Biochemist: The target is a DUF1257 domain-containing protein from Thermodesulfobacteriota.

Target sequence: MSHFSRLKTRIVDLLFLKRALADMELEVVEGRAKIRGYLGRKMTVDLKVRTPDGYDIGFIKNGDTYEVVADWDMVRAFSQEAFVKEVTRRYAYHVVKDQLEGQEFQVVEEQRQGETVSLTLRRM

Starting nanobody, numbered sequentially along the chain: QVQLQESGGGLVQAGGSLRLSCAASGNVSSISKIGWYRQAPGKEREFVAGIEGGTLNYADSVKGRFTISRDNAKNTVYLQMNSLKPEDTAVYYCAAFLLSPFRWYWGQGTQVTVSS

Here is the predicted structure of the unmutated complex.
Amino acid sequence: MSHFSRLKTRIVDLLFLKRALADMELEVVEGRAKIRGYLGRKMTVDLKVRTPDGYDIGFIKNGDTYEVVADWDMVRAFSQEAFVKEVTRRYAYHVVKDQLEGQEFQVVEEQRQGETVSLTLRRM
Amino acid sequence: QVQLQESGGGLVQAGGSLRLSCAASGNVSSISKIGWYRQAPGKEREFVAGIEGGTLNYADSVKGRFTISRDNAKNTVYLQMNSLKPEDTAVYYCAAFLLSPFRWYWGQGTQVTVSS
Repeated sequence: MSHFSRLKTRIVDLLFLKRALADMELEVVEGRAKIRGYLGRKMTVDLKVRTPDGYDIGFIKNGDTYEVVADWDMVRAFSQEAFVKEVTRRYAYHVVKDQLEGQEFQVVEEQRQGETVSLTLRRM
Repeated sequence: QVQLQESGGGLVQAGGSLRLSCAASGNVSSISKIGWYRQAPGKEREFVAGIEGGTLNYADSVKGRFTISRDNAKNTVYLQMNSLKPEDTAVYYCAAFLLSPFRWYWGQGTQVTVSS
């Protein structure tokens, strides 16, 4: 019997979370939304990521950080491990990019090779 | 990026069989998962069958009736559908997932209609 599981993350900033999800070209519903679990169980989340299976992934802010929530037995499109790893990586990328641009650098080129991302910078 | 082209859909009577094909092109070596989803009018899209890392997976509603297979030389995935029922009527989509860039790619779909 499947159930919703909640996984704590180090994701704090909704703006960078949304940018990470947009980079993944995922359909996102912001605001109080419901995700579906086994036998039609529902859970209210703060941010919903639609999946092709009709069993969606949610984010709930708990204290200062977001938790990832889904009924992972029903979500076939993404494994929990792969999804959280990828969102976290892209979130961290956007945090770093914003910090660099705040220090008068501009990212003018980005190259990805496997798990390595190379940034070319220009001083503004 | 991958491109997926389905074929083999059509009209068939209940109890009949169809074989769907999905030809994959582009960055096919990076495909992590490939398989079939379907969507009937007014319903949400649902998983049908898939291949991930050599493991075959089926939705409960099709187990024992549908068989997924792959011809790696042709980069083609097949769905053999036997003992078809009217509730199998849907648009069938071939879909592939790539870990880099962490994205699903979809075919245009092929209509399967099972008359009683």

Structural biologist: Every structure and effect discussed here comes from a computed prediction of the interface, not from measurement.

Biochemist: What happens with P101Y and W104Y, both in the nanobody's CDR3?

Structural biologist: Predicted binding is stronger, and both substitutions carry forward. Y104 keeps tryptophan's contacts with the target's P52, A77 and F78 and adds a hydrogen bond to the A77 backbone. Y101 only grazes target R90, losing proline's backbone hydrogen bond, while framework R45 gains one to the P52 backbone. Neither substitution can be credited alone.

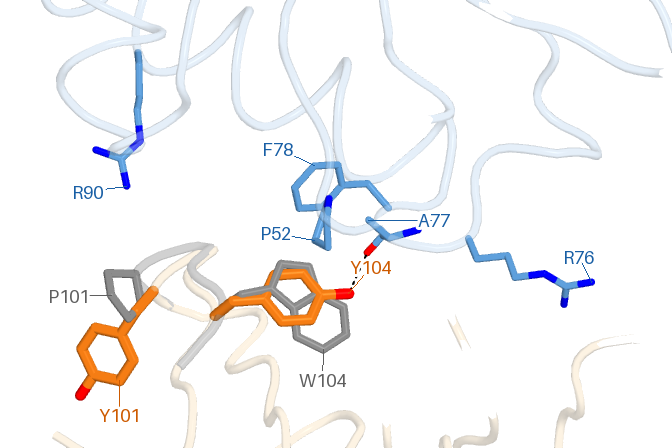
P101Y and W104Y near target P52, R76, A77, F78 and R90, with old side chains gray, new ones orange and target residues blue. Dashes in these pictures mark polar contacts in a single prediction; the text follows the consensus of the predictions, so the two can differ.

Biochemist: And F97P with R103S, in the same loop?

Structural biologist: This variant is a far poorer predicted binder and cannot be placed reliably on the target. It gives up F97's packing against target F78 and R103's salt bridge with target E25. Either loss, or proline's constraint on the backbone, could be responsible.

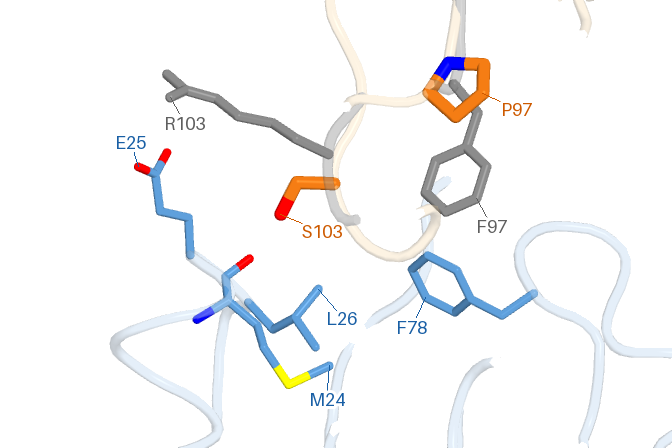
F97P and R103S laid onto the earlier design's pose, beside target M24, E25, L26 and F78.

Biochemist: What does Y104F do?

Structural biologist: It weakens predicted binding. The ring still rests against the target's P52, A77 and F78, but without a hydroxyl it loses the hydrogen bond to the A77 backbone. That suggests the polar tip is useful here.

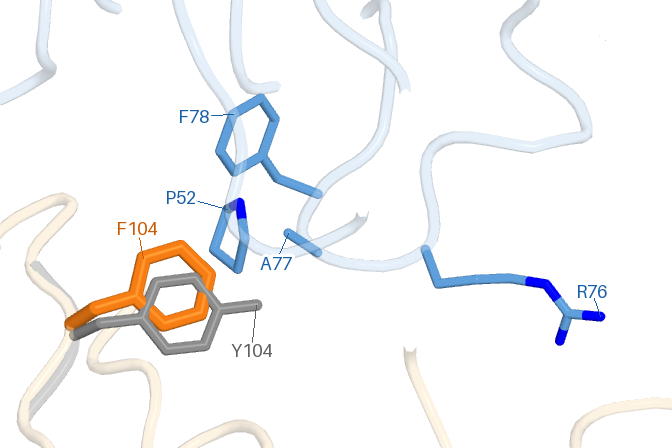
Y104F beside target P52, R76, A77 and F78.

Biochemist: How about R103K?

Structural biologist: It is computed to be favorable and joins the best design so far. Lysine keeps the salt bridge with target E25, though not arginine's packing against it. The positive charge seems to be what counts, but the contacts don't show why lysine is preferred.

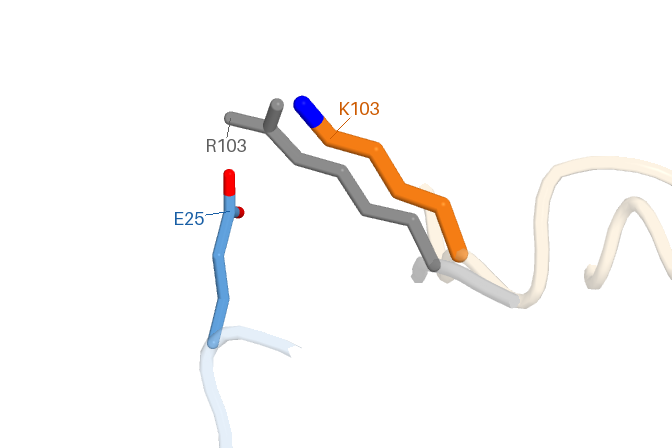
R103K beside target E25.

Biochemist: What about Y104P?

Structural biologist: Predicted binding is much weaker. Tyrosine now lies against target A77 and F78 and hydrogen-bonds to the A77 backbone, whereas proline meets only P52. Nanobody F97 picks up P52 and A77, and Y37 gains a hydrogen bond to target D53, but R45 loses its bond to P52 and F47 its contact with D53. Proline is probably too small and too restrictive to replace the aromatic ring.

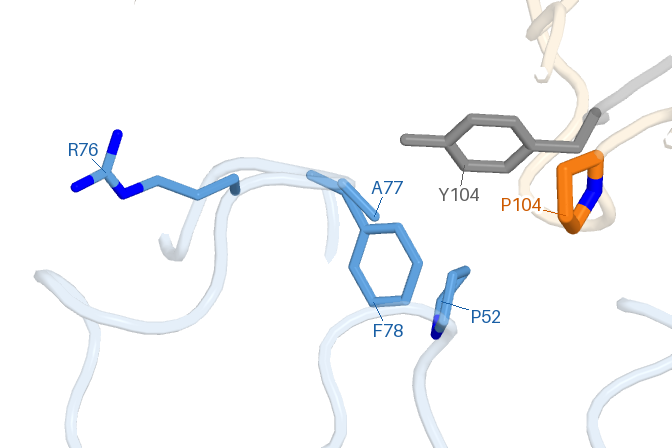
Y104P with target P52, R76, A77 and F78.

Biochemist: How does L99R, also in CDR3, fare?

Structural biologist: It makes a far poorer predicted binder. Leucine only brushes target A82, and arginine finds no consistent partner. In the framework, E44 gains a salt bridge with target R50 while F47 loses D53. So slight an original contact hardly explains the drop; leucine may help shape the loop.

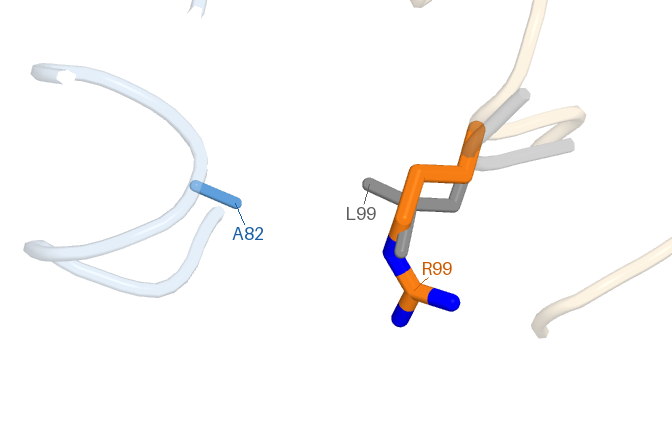
L99R near target A82.

Biochemist: And L99N together with Y101M?

Structural biologist: The pair is computed to be unfavorable. N99 lacks even leucine's light touch on target A82, and M101, like tyrosine, just skims R90. These small differences don't reveal which substitution is costly.

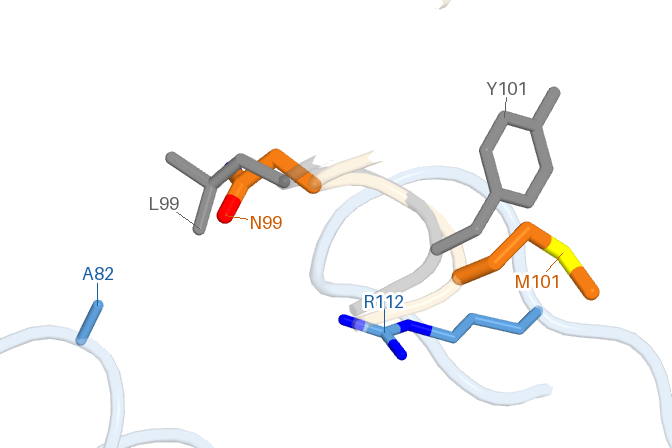
L99N and Y101M near target A82 and R112.

Biochemist: What does Y104F do now that K103 is in place?

Structural biologist: Predicted binding is again weaker. Phenylalanine covers target P52, A77 and F78 but cannot hydrogen-bond to the A77 backbone. Nanobody Y37 gains its bond to D53, while R45 and F47 lose their contacts with P52 and D53. Tyrosine is thus preferred with either arginine or lysine next door.

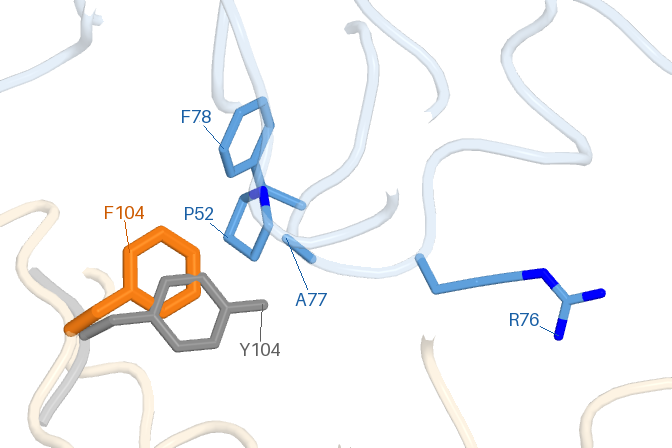
Y104F in the K103 design, with target P52, R76, A77 and F78.

Biochemist: What comes of L99E?

Structural biologist: It is computed to be highly unfavorable. Glutamate grazes target A82 as leucine does, and nanobody F47 loses D53. With both charges faring badly, and asparagine also appearing in a poorer variant, I infer that this position favors a hydrophobic side chain, though its target contacts don't show why.

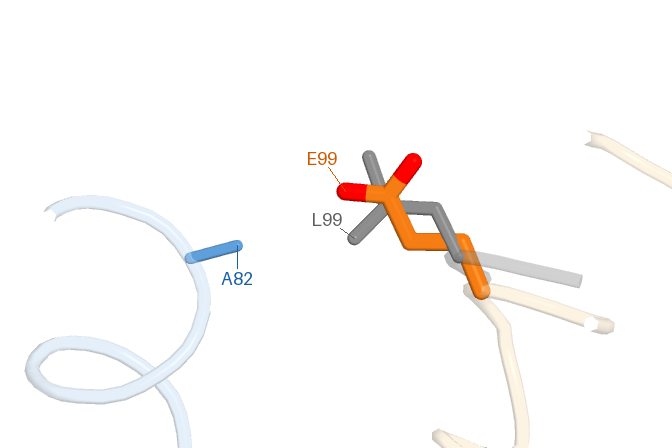
L99E near target A82.

Biochemist: And Y101D?

Structural biologist: Predicted binding becomes far weaker. Yet D101 makes a backbone hydrogen bond to target R90, which tyrosine hardly reaches. Nanobody Y37 also bonds to D53 and K103 packs against E25, while F47 loses D53. The contacts don't account for the result; perhaps a negative charge is unwelcome on a loop that binds near the target's E25 and E86.

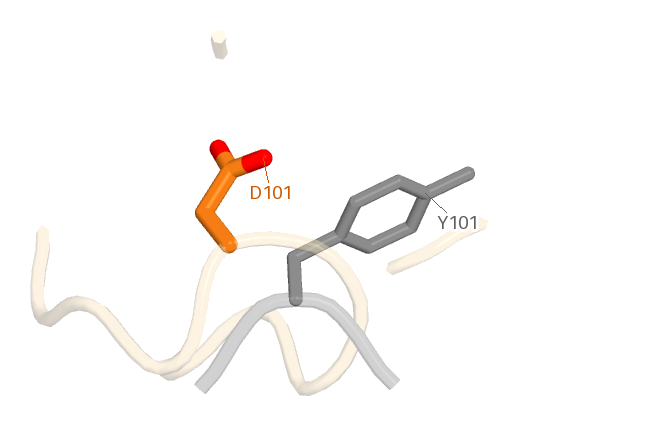
Y101D, with no target residue close enough to be drawn.

Biochemist: What is the effect of F97M?

Structural biologist: The variant is a much poorer predicted binder. Methionine still contacts target F78, and although F47 loses D53, nanobody Y37 gains a hydrogen bond to D53 and Y58 a backbone one to R76. A flexible chain probably fits against F78 less well than a flat, rigid ring.

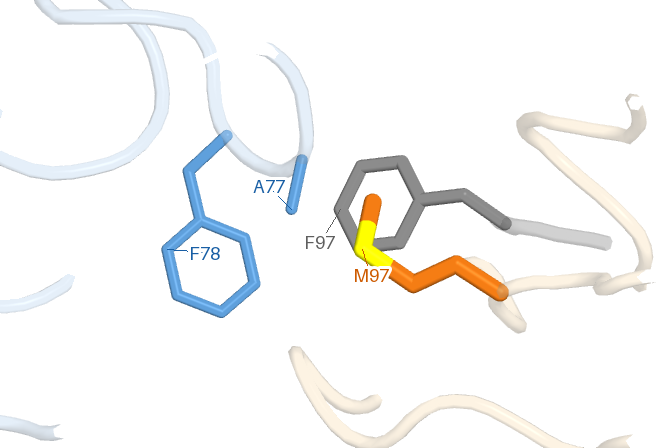
F97M beside target A77 and F78.

Biochemist: What about K33F, in CDR1?

Structural biologist: Predicted binding is far stronger, making this the best design so far. Lysine hydrogen-bonds to the backbone of target R76 and A77; phenylalanine instead packs against those residues. Nanobody F97 now reaches A77, and Y37 bonds to D53. The gain comes despite the loss of R45's bond to P52, F47's contact with D53 and Y104's bond to A77, so that last bond is evidently not essential. Burying a ring here probably costs less than burying a positive charge near R76.

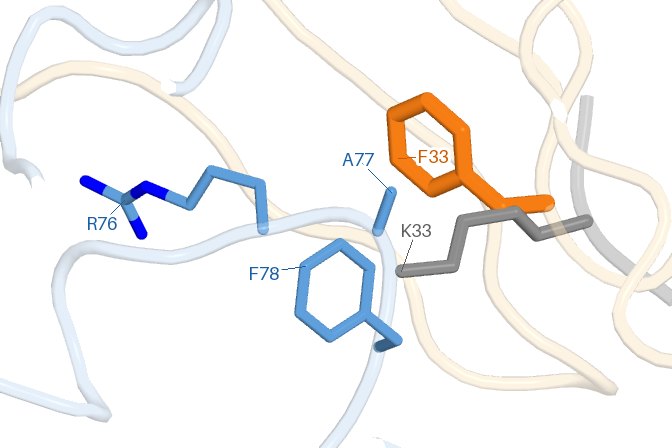
K33F with target R76, A77 and F78.

Biochemist: And F102P, back in CDR3?

Structural biologist: It is computed to be very unfavorable, and the binding arrangement becomes uncertain. F102 nestles among the target's M24, F78, A82, F83 and E86, a largely hydrophobic, mostly helical site. Proline likely leaves that space unfilled and may also distort the loop.

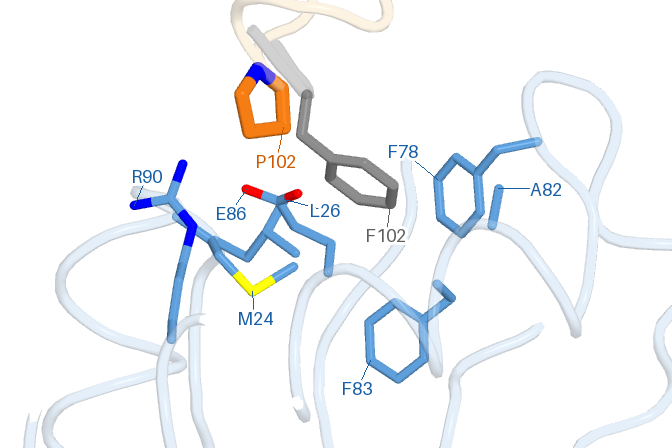
F102P laid onto the earlier design's pose, among target M24, L26, F78, A82, F83, E86 and R90.

Biochemist: How do F97L and Y104W do together?

Structural biologist: They give a poorer predicted binder. L97 keeps target F78 but loses A77, while W104 keeps P52 and A77 but loses F78. Nanobody R45 gains contacts with P52 and Y58 with R76, but Y37 loses its bond to D53 and F102 its contact with A82. The original rings seem to cover this patch better, though the blame can't be divided.

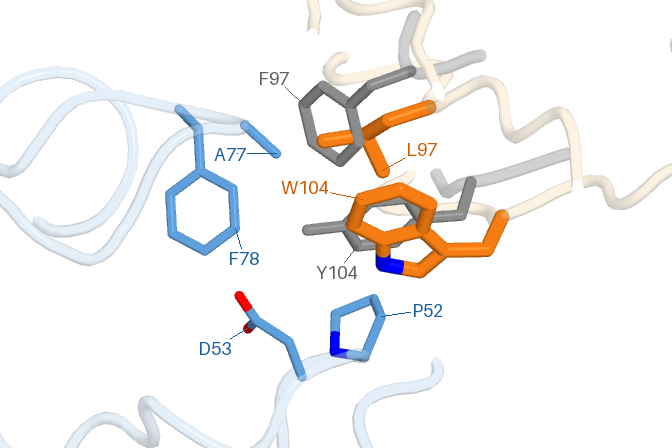
F97L and Y104W with target P52, D53, A77 and F78.

Biochemist: What about the nanobody's E52D, in CDR2, with Y101N?

Structural biologist: Predicted binding is essentially unchanged, and the pair is not kept. E52 lightly brushes target R76, A77 and F78, and the shorter aspartate only R76. N101 skims R90 as tyrosine does. Both positions look peripheral, though opposing effects could cancel.

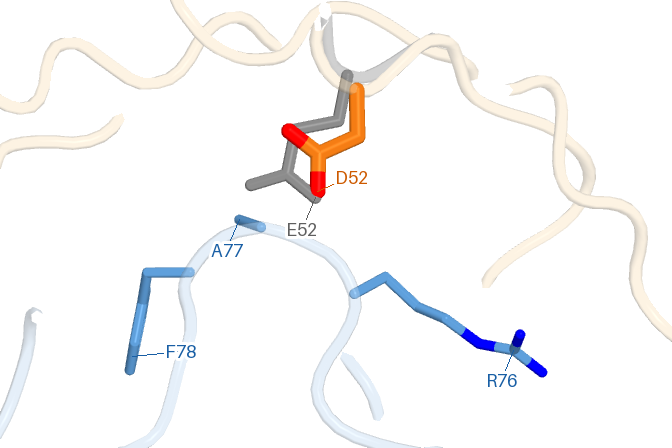
Nanobody E52D near target R76, A77 and F78.

Biochemist: And N57A, in CDR2, with F97L?

Structural biologist: Predicted binding is far weaker, with no trustworthy placement on the target. N57 only grazes target R76, whereas F97 lies against A77 and F78. Losing the ring is the likelier cause, given the other variants at 97, but N57A may contribute.

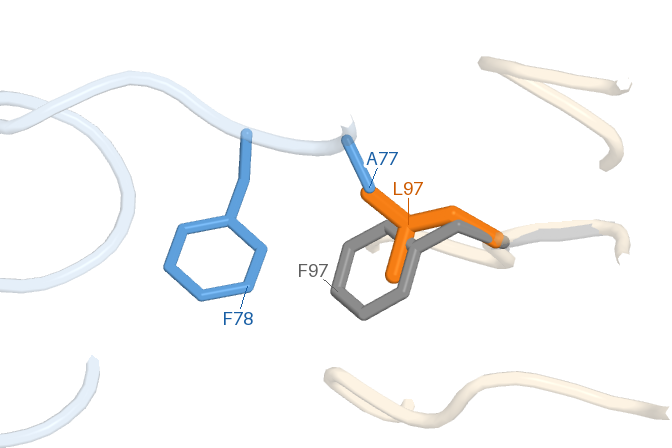
F97L laid onto the earlier design's pose, beside target A77 and F78.

Biochemist: Which design is best overall?

Structural biologist: The one carrying K33F, P101Y, R103K and W104Y. It is a far better predicted binder than the start, with a confidently modelled interface.

Final sequence: QVQLQESGGGLVQAGGSLRLSCAASGNVSSISFIGWYRQAPGKEREFVAGIEGGTLNYADSVKGRFTISRDNAKNTVYLQMNSLKPEDTAVYYCAAFLLSYFKYYWGQGTQVTVSS

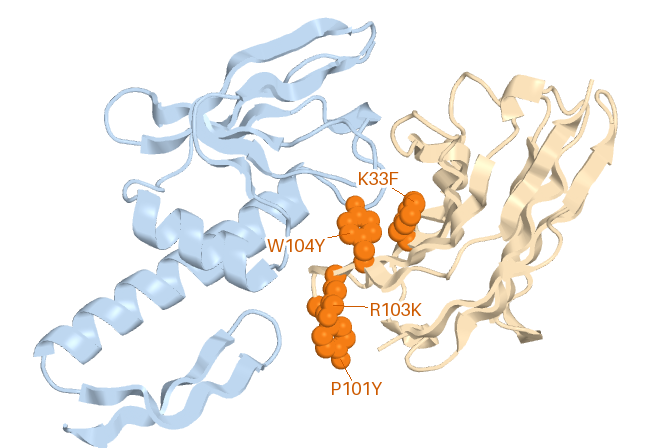
The whole final complex, with the target pale blue, the nanobody pale orange and side chains that differ from the start as orange spheres.

Biochemist: So what does this target want from a binder?

Structural biologist: The predictions favor aromatic rings around the target's R76, A77 and F78 loop: phenylalanine at nanobody positions 33 and 97, and tyrosine at 104, which also reaches target P52. They favor keeping F102 in the hydrophobic site by M24 and F83, and a positive side chain at 103, preferably lysine, facing E25. Framework Y37, F47 and W106 add contacts with target P52, D53 and R76, and the backbone of nanobody S100 bonds to target R112, although no variant changes those positions.

The predictions argue against proline at 102 or 104, losing the ring at 97, a charge in place of L99 and aspartate at 101. They also caution against judging a design by hydrogen bonds alone, since the most favorable substitution trades them for packing.